Q: The target is LYR motif-containing protein 2 from Kickxellaceae: MHCTLRLATIAATKPPPLSFQQFIQRGKVIAMYRKYMRLTKRIPDKNDKREMRQWIRGDFDRYRSETDAQKIEVLLAQATRQYKEMESGMFSML

The starting binder is a nanobody: QVQLVESGGGLVQAGDSLRLSCAASGRTFSFYSLGWFRQALGKEREFVAVIIWINGSTYYTDSVKGRFTISRDNAKNTVYLQMNSLKPEDTAVYYCARRNSVLPVGLEDKELYAYWGQGTQVTVSS

A model of the two together, with the target as the first chain:
């Protein structure tokens, strides 16, 4: 198990090759991760920002080794819906 | 640092109601989902309920559905657990916990919760 979404982070371990569909899904996961990290720039308190960034990394790293395409699609759908709620409503209170 | 302080526990009879409170001290920024776990004597800590910070969605373990209601007051940084129709098997120390996960996955997994309160005892006699 490793803590990044990038396969190149484990130099001593060769991950199995990704199928074309897994490769495309991996790109979508990384893009969603980047969107979440971008939202954290709007958090004014340094401690809250750092904690939320840590948790975003943990969330996405936790699923990096997931190979079940349907589970990954469920994750992407949940993350996308929550991202839209955060972007449109929640940060208006900051 | 964030601190969680539970209150509202006590000794009650079966069929009674109690309302637990969990006050989060510190900042008014409420990006964190808060939930309740409980631990009966000799048993492992188990999930009870959680309220999701972004949209207020609630989730309950099966044994409390229809009897317990979790709610929050963001202005007070406080989460409540309204416990109705209490049973002797609800006897436990109730803990408030804050998630260390942003995504709404693994809601019952205690490893995805950071910052735990000291607990409040709920005892339900028959």

How does it sit?

A: Against a mostly helical surface. Numbering each chain sequentially, CDR3's Val102 and Leu103 nestle among target Tyr36, Met52, Trp55, Ile56, Phe60 and Ala79, their backbones hydrogen-bonding to target Asp59. CDR1 and CDR2 cover target Met86, Met90 and Phe91, while binder Arg27 and Arg98 form salt bridges. Every structure and outcome here is computed, not measured.

Q: Is the Arg99Gln+Ser101Glu+Pro104Arg candidate predicted to bind more poorly than this baseline?

A: Yes, far more poorly, with no reliable pose. In CDR3, Ser101 hydrogen-bonds to target Asp59, while Arg99 and Pro104 only graze the target. Glutamate might repel that aspartate, though the mutations cannot be separated.

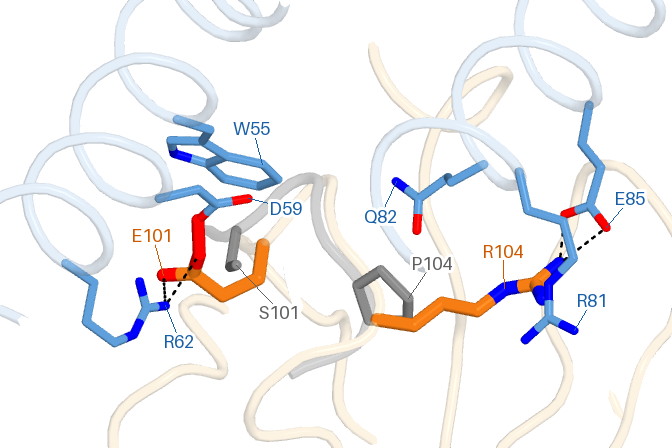
Ser101Glu+Pro104Arg near target Asp59 and Gln82, with old side chains gray, new ones orange and target residues blue. Dashes in these pictures mark polar contacts in a single prediction; the description keeps to bonds found in a majority of the models.

Q: Can Arg99Ile+Asn100Tyr+Val105Pro be regarded as beneficial?

A: No, it is predicted to be highly detrimental, leaving the placement uncertain. Baseline Asn100 rests on target Trp55, and Val105 on target Tyr63. A bulky tyrosine or rigid proline could distort CDR3.

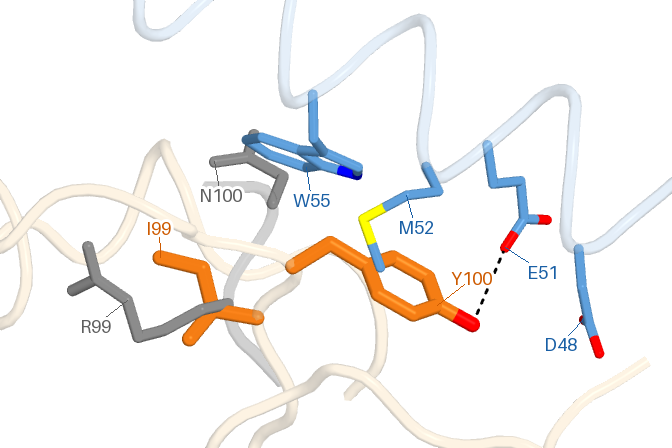
Asn100Tyr+Arg99Ile near target Glu51, Met52 and Trp55.

Q: What verdict would you give Phe29Gly+Leu103Gln?

A: Very unfavourable; predicted binding plunges, and no dependable pose emerges. Glycine removes the CDR1 ring lying against target Asp48. Glutamine brings a polar group where leucine meets target Tyr36, Phe60 and Ala79, plausibly a poor match.

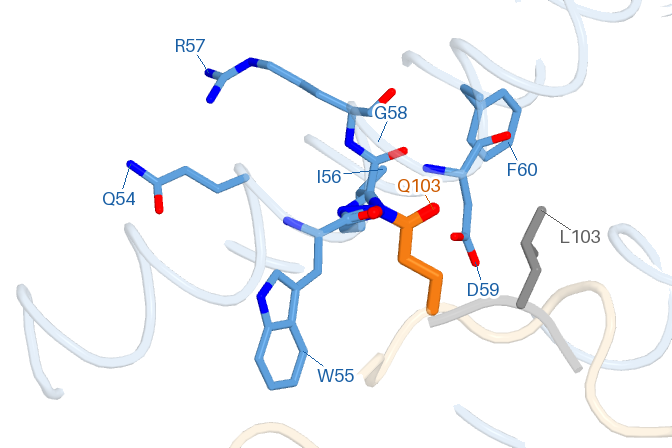
Leu103Gln near target Trp55, Asp59 and Phe60.

Q: What happens to binding with Phe29Gly+Ile54Arg+Leu112Ile?

A: It is expected to deteriorate sharply, without a trustworthy pose. Besides losing Phe29's ring, the binder alters Leu112, which touches target Arg62, and puts a charge where CDR2's Ile54 meets target Gln82, Glu85 and Met86. Any could contribute.

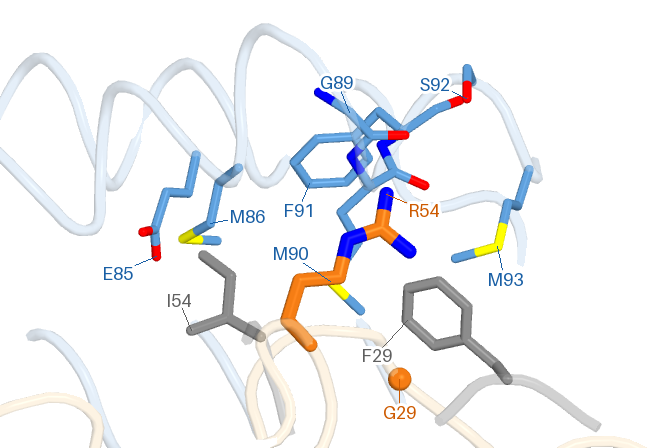
Ile54Arg+Phe29Gly, laid onto the earlier design's pose, near target Glu85, Met86 and Met90.

Q: I need a binder at least as good as the baseline. Does Ile54Val+Arg99Asp clear that bar?

A: No, it is predicted to fall far short and cannot be placed reliably. Valine trims the side chain covering target Met86. Arg99 merely brushes target Trp55, but reversing its charge may be costly near such an acidic surface.

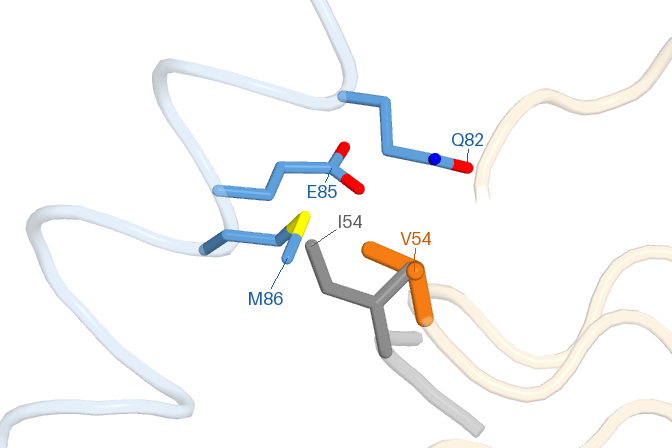
Ile54Val near target Gln82, Glu85 and Met86.

Q: Is Ile54Phe+Arg98Met+Arg99Tyr a poorer binder?

A: Yes, it is modelled as poorer. Phe54 keeps isoleucine's partners, and Tyr99 remains peripheral. Met98 still touches target Trp55 but cannot form arginine's salt bridge with target Glu51. That loss may outweigh new hydrogen bonds from binder Thr28 and Asn100.

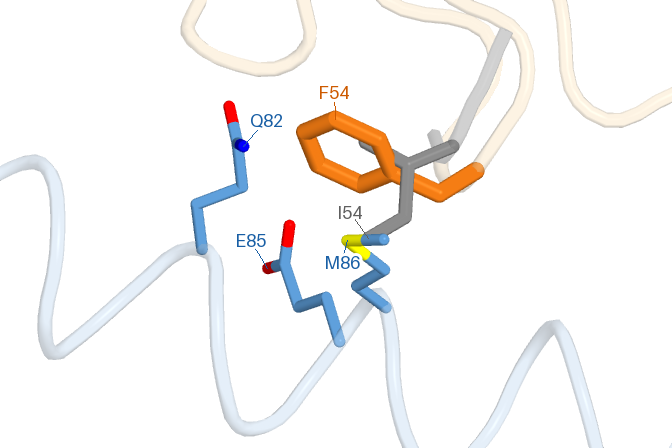
Ile54Phe near target Gln82, Glu85 and Met86.

Q: Is Val105Leu beneficial for engaging the target?

A: No, it is predicted to be inconsequential, so valine stays. Leucine keeps target Tyr63 and reaches target Leu75, but binder Phe31 loses target Phe91 and binder Ile54 loses target Gln82. These changes may cancel.

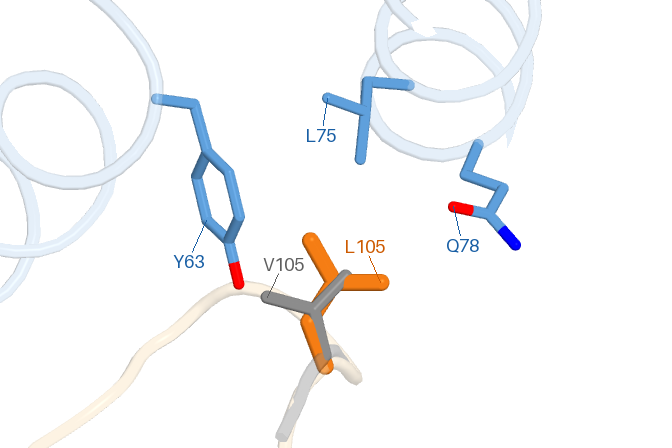
Val105Leu near target Tyr63, Leu75 and Gln78.

Q: What is the verdict on Leu103Val?

A: Unfavourable; computed binding goes down. Valine preserves the backbone hydrogen bond to target Asp59 but no longer reaches target Tyr36 or Phe60, and some CDR1 and CDR2 contacts lapse. This aromatic pocket seems to need leucine's length.

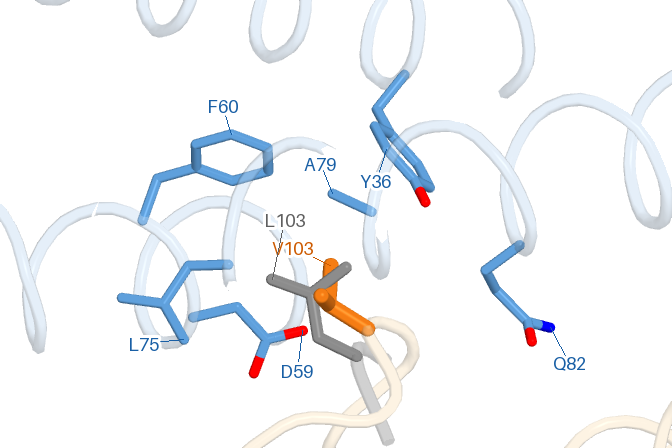
Leu103Val near target Tyr36, Asp59, Phe60 and Ala79.

Q: What happens when the binder carries Phe31Leu+Asn55Gly+Ser101Gly?

A: Predicted binding deteriorates. Leu31 trades target Met90 and Phe91 for Asp48 and Leu94. Gly55 loses most contact with target Glu85, and Gly101 lacks serine's hydrogen bond to target Asp59. Smaller side chains may leave the interface underfilled.

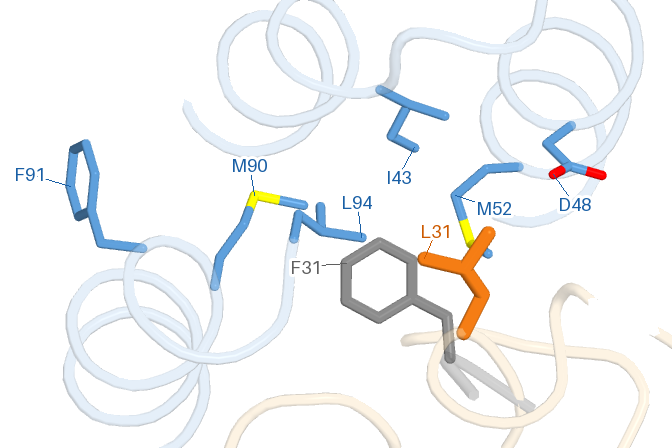
Phe31Leu near target Ile43, Met52, Met90 and Phe91.

Q: Does Ser101Arg at least match the baseline?

A: Yes, it is predicted to surpass it and becomes the baseline. Serine's hydrogen bond gives way to a long side chain lying along target Gly58 and Asp59, although binder Asn100 leaves target Trp55. Positive charge may suit this acidic spot, even without a modelled salt bridge.

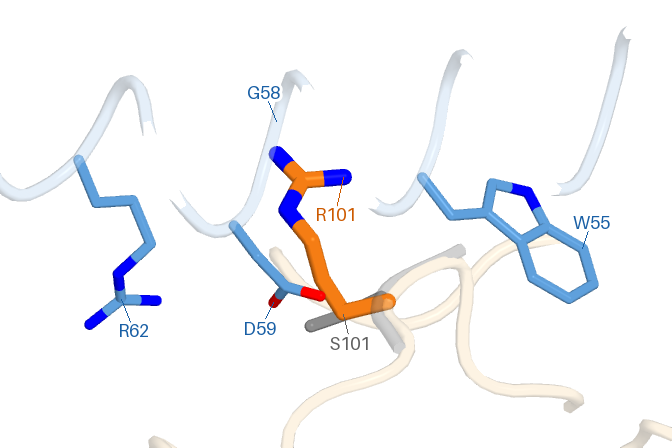
Ser101Arg near target Gly58, Asp59 and Arg62.

Q: Would Phe31Leu+Asn55Phe+Arg101Leu bind more poorly?

A: Yes, far more poorly by prediction, with no credible pose. In the new baseline, Asn55 hydrogen-bonds to target Glu85, which phenylalanine's side chain cannot do. Phe31's ring and Arg101's charge also go, so the cause is unresolved.

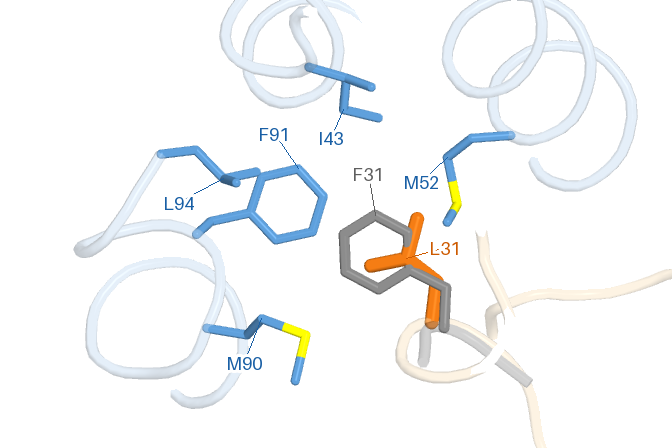
Phe31Leu, laid onto the earlier design's pose, near target Met52, Met90 and Phe91.

Q: Can Phe31Leu+Arg101Trp be considered beneficial?

A: No, it is expected to be severely detrimental, and the pose is uncertain. Leucine may underfill the hydrophobic patch around target Met90 and Phe91, while rigid, uncharged tryptophan may fit poorly along target Gly58 and Asp59.

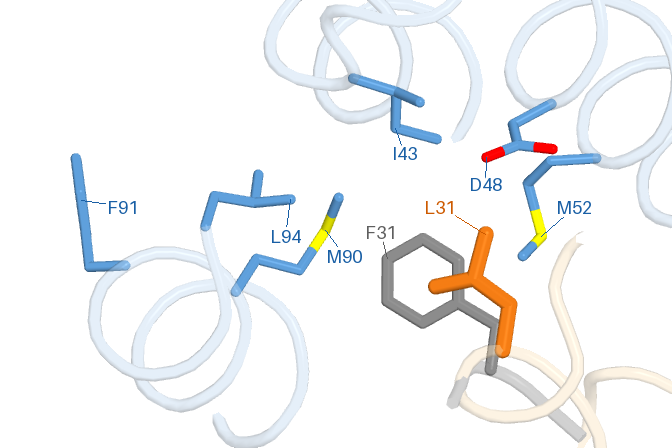
Phe31Leu near target Ile43, Met52, Met90 and Phe91.

Q: How would you judge Arg101Gly?

A: Unfavourable; modelled binding goes down. Glycine gives up target Gly58 and only skims Asp59, although binder Asn100 regains target Trp55. This single mutation suggests that arginine's side chain itself contributes.

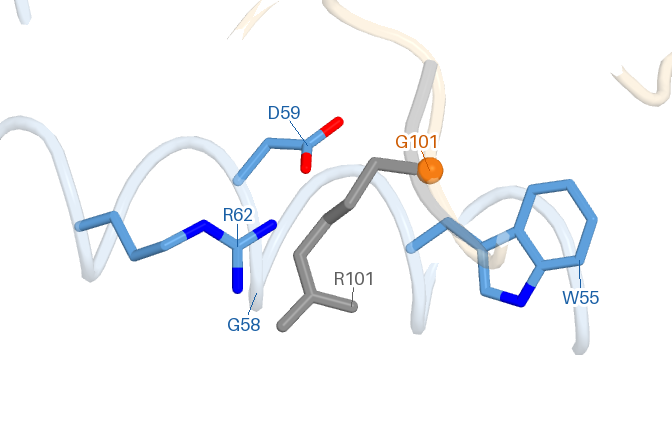
Arg101Gly near target Trp55, Gly58 and Asp59.

Q: What does Phe29Tyr+Ile54Tyr+Arg98Ile do to binding?

A: It is predicted to deteriorate greatly. Tyr29 keeps target Asp48, Tyr54 adds a hydrogen bond to target Gln82, and binder Arg101 gains a salt bridge with target Asp59. However, Ile98 loses the bridge to target Glu51 and most contact with target Trp55, again hinting that Arg98 matters.

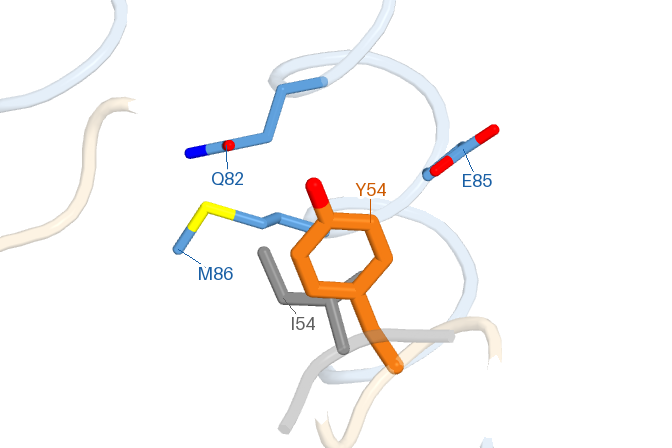
Ile54Tyr near target Gln82, Glu85 and Met86.

Q: Does Ile54Leu+Asn55Val+Arg101Asn reach the baseline's level?

A: No, it falls far short in the prediction. Leu54 loses target Gln82 and Glu85 and scarcely reaches Met86, while Val55 touches target Glu85 without asparagine's hydrogen bond. Asn101 hydrogen-bonds to target Asp59 but leaves Gly58. CDR2's looser fit may contribute.

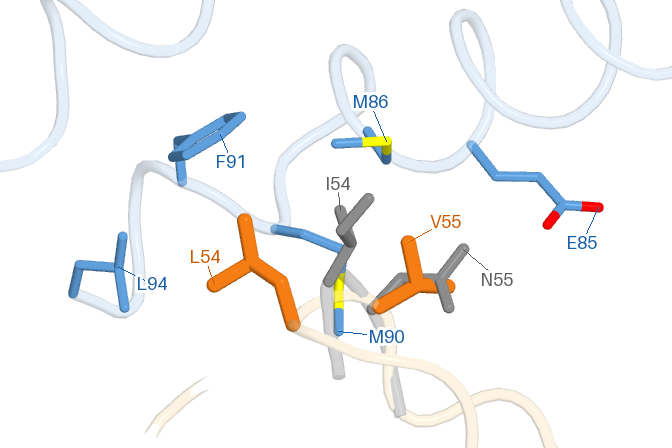
Ile54Leu+Asn55Val, with the old binder laid onto the new pose, near target Glu85, Met86 and Met90.

Q: Is Thr28His+Trp53Phe+Pro104Ala a poorer binder?

A: No, it is predicted to be better and becomes the baseline. Where threonine has no steady contact, His28 hydrogen-bonds to target Asp48. Phe53 keeps target Met86 and Met90 while releasing Met52 and Phe91. Ala104 has the backbone NH that proline lacks, and its backbone hydrogen-bonds to target Gln82. The new bonds may help, but no mutation is isolated.

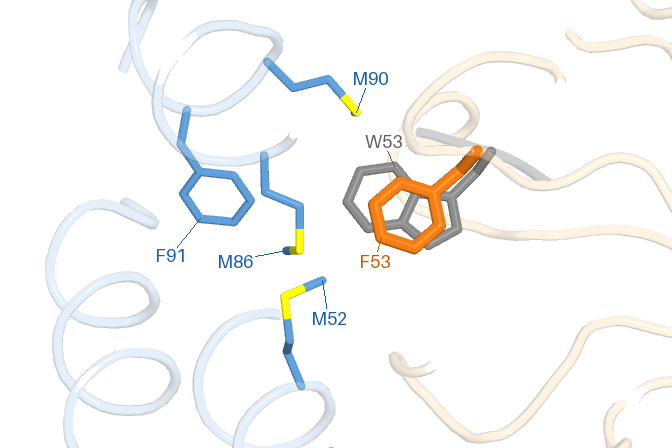
Trp53Phe near target Met52, Met86, Met90 and Phe91.

Q: Is His28Ser+Asn55Gly+Arg101Gly beneficial?

A: No, it is computed to be strongly detrimental. The pose shifts, hydrogen bonds to target Asp48 and Glu85 disappear, and Gly101 hardly reaches target Asp59. Arg101Gly is unfavourable alone, so it plausibly explains part of the drop.

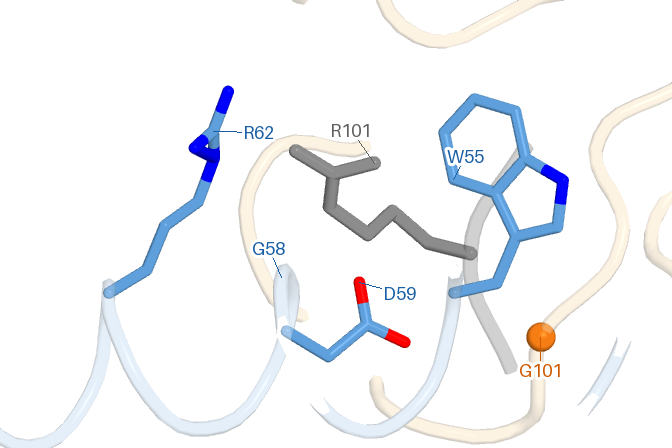
Arg101Gly near target Trp55, Gly58 and Asp59.

Q: What is your verdict on His28Ser+Ala114Asp?

A: Favourable; predicted binding goes up, and both mutations are kept. Ser28 retains histidine's hydrogen bond to target Asp48, while binder Phe31 gains target Ile43 and binder Tyr32 loses target Trp55. Asp114, replacing an alanine without steady contacts, sits near the like-charged target Glu51. The contacts do not readily explain the gain.

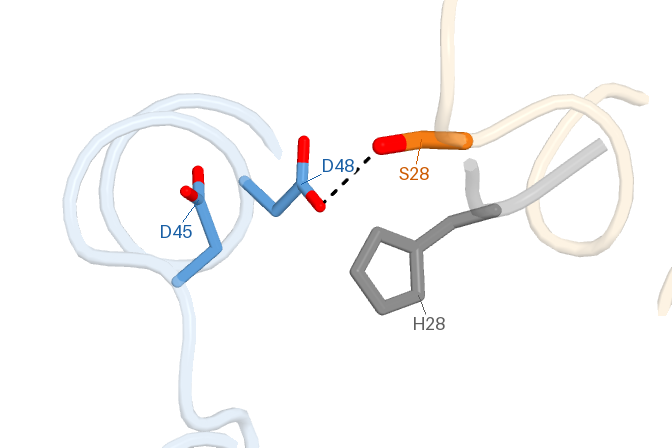
His28Ser near target Asp45 and Asp48.

Q: Which design is best overall?

A: That last candidate, with a confidently modelled interface and far better predicted binding than the start. It carries Thr28Ser+Trp53Phe+Ser101Arg+Pro104Ala+Ala114Asp: QVQLVESGGGLVQAGDSLRLSCAASGRSFSFYSLGWFRQALGKEREFVAVIIFINGSTYYTDSVKGRFTISRDNAKNTVYLQMNSLKPEDTAVYYCARRNRVLAVGLEDKELYDYWGQGTQVTVSS

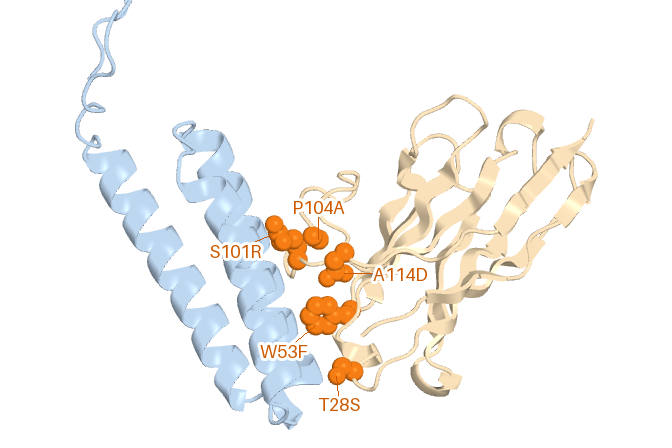
The final complex, with the target pale blue, the binder pale orange and side chains differing from the start as orange spheres.

Q: What does this target want from a binder?

A: The predictions favour a hydrophobic centre. Binder Val102 sits against target Met52, Trp55 and Ile56, and Leu103 reaches target Tyr36, with both backbones bonded to target Asp59. Binder Phe31, Phe53 and Ile54 cover the methionine-rich patch.

Around that centre, they favour positive or hydrogen-bonding groups facing the target's acids: binder Arg27 at Asp45, Ser28 at Asp48, Asn55 at Glu85, Arg98 at Glu51 and Arg101 along Asp59. Binder Ala104 adds a backbone bond to target Gln82, and position 105 tolerates valine or leucine.

They argue most directly against shortening binder Leu103 or reducing Arg101 to glycine. Replacing binder Phe31, Ile54, Asn55, Arg98 or Arg99 also looks risky, although that evidence comes only from combined mutations.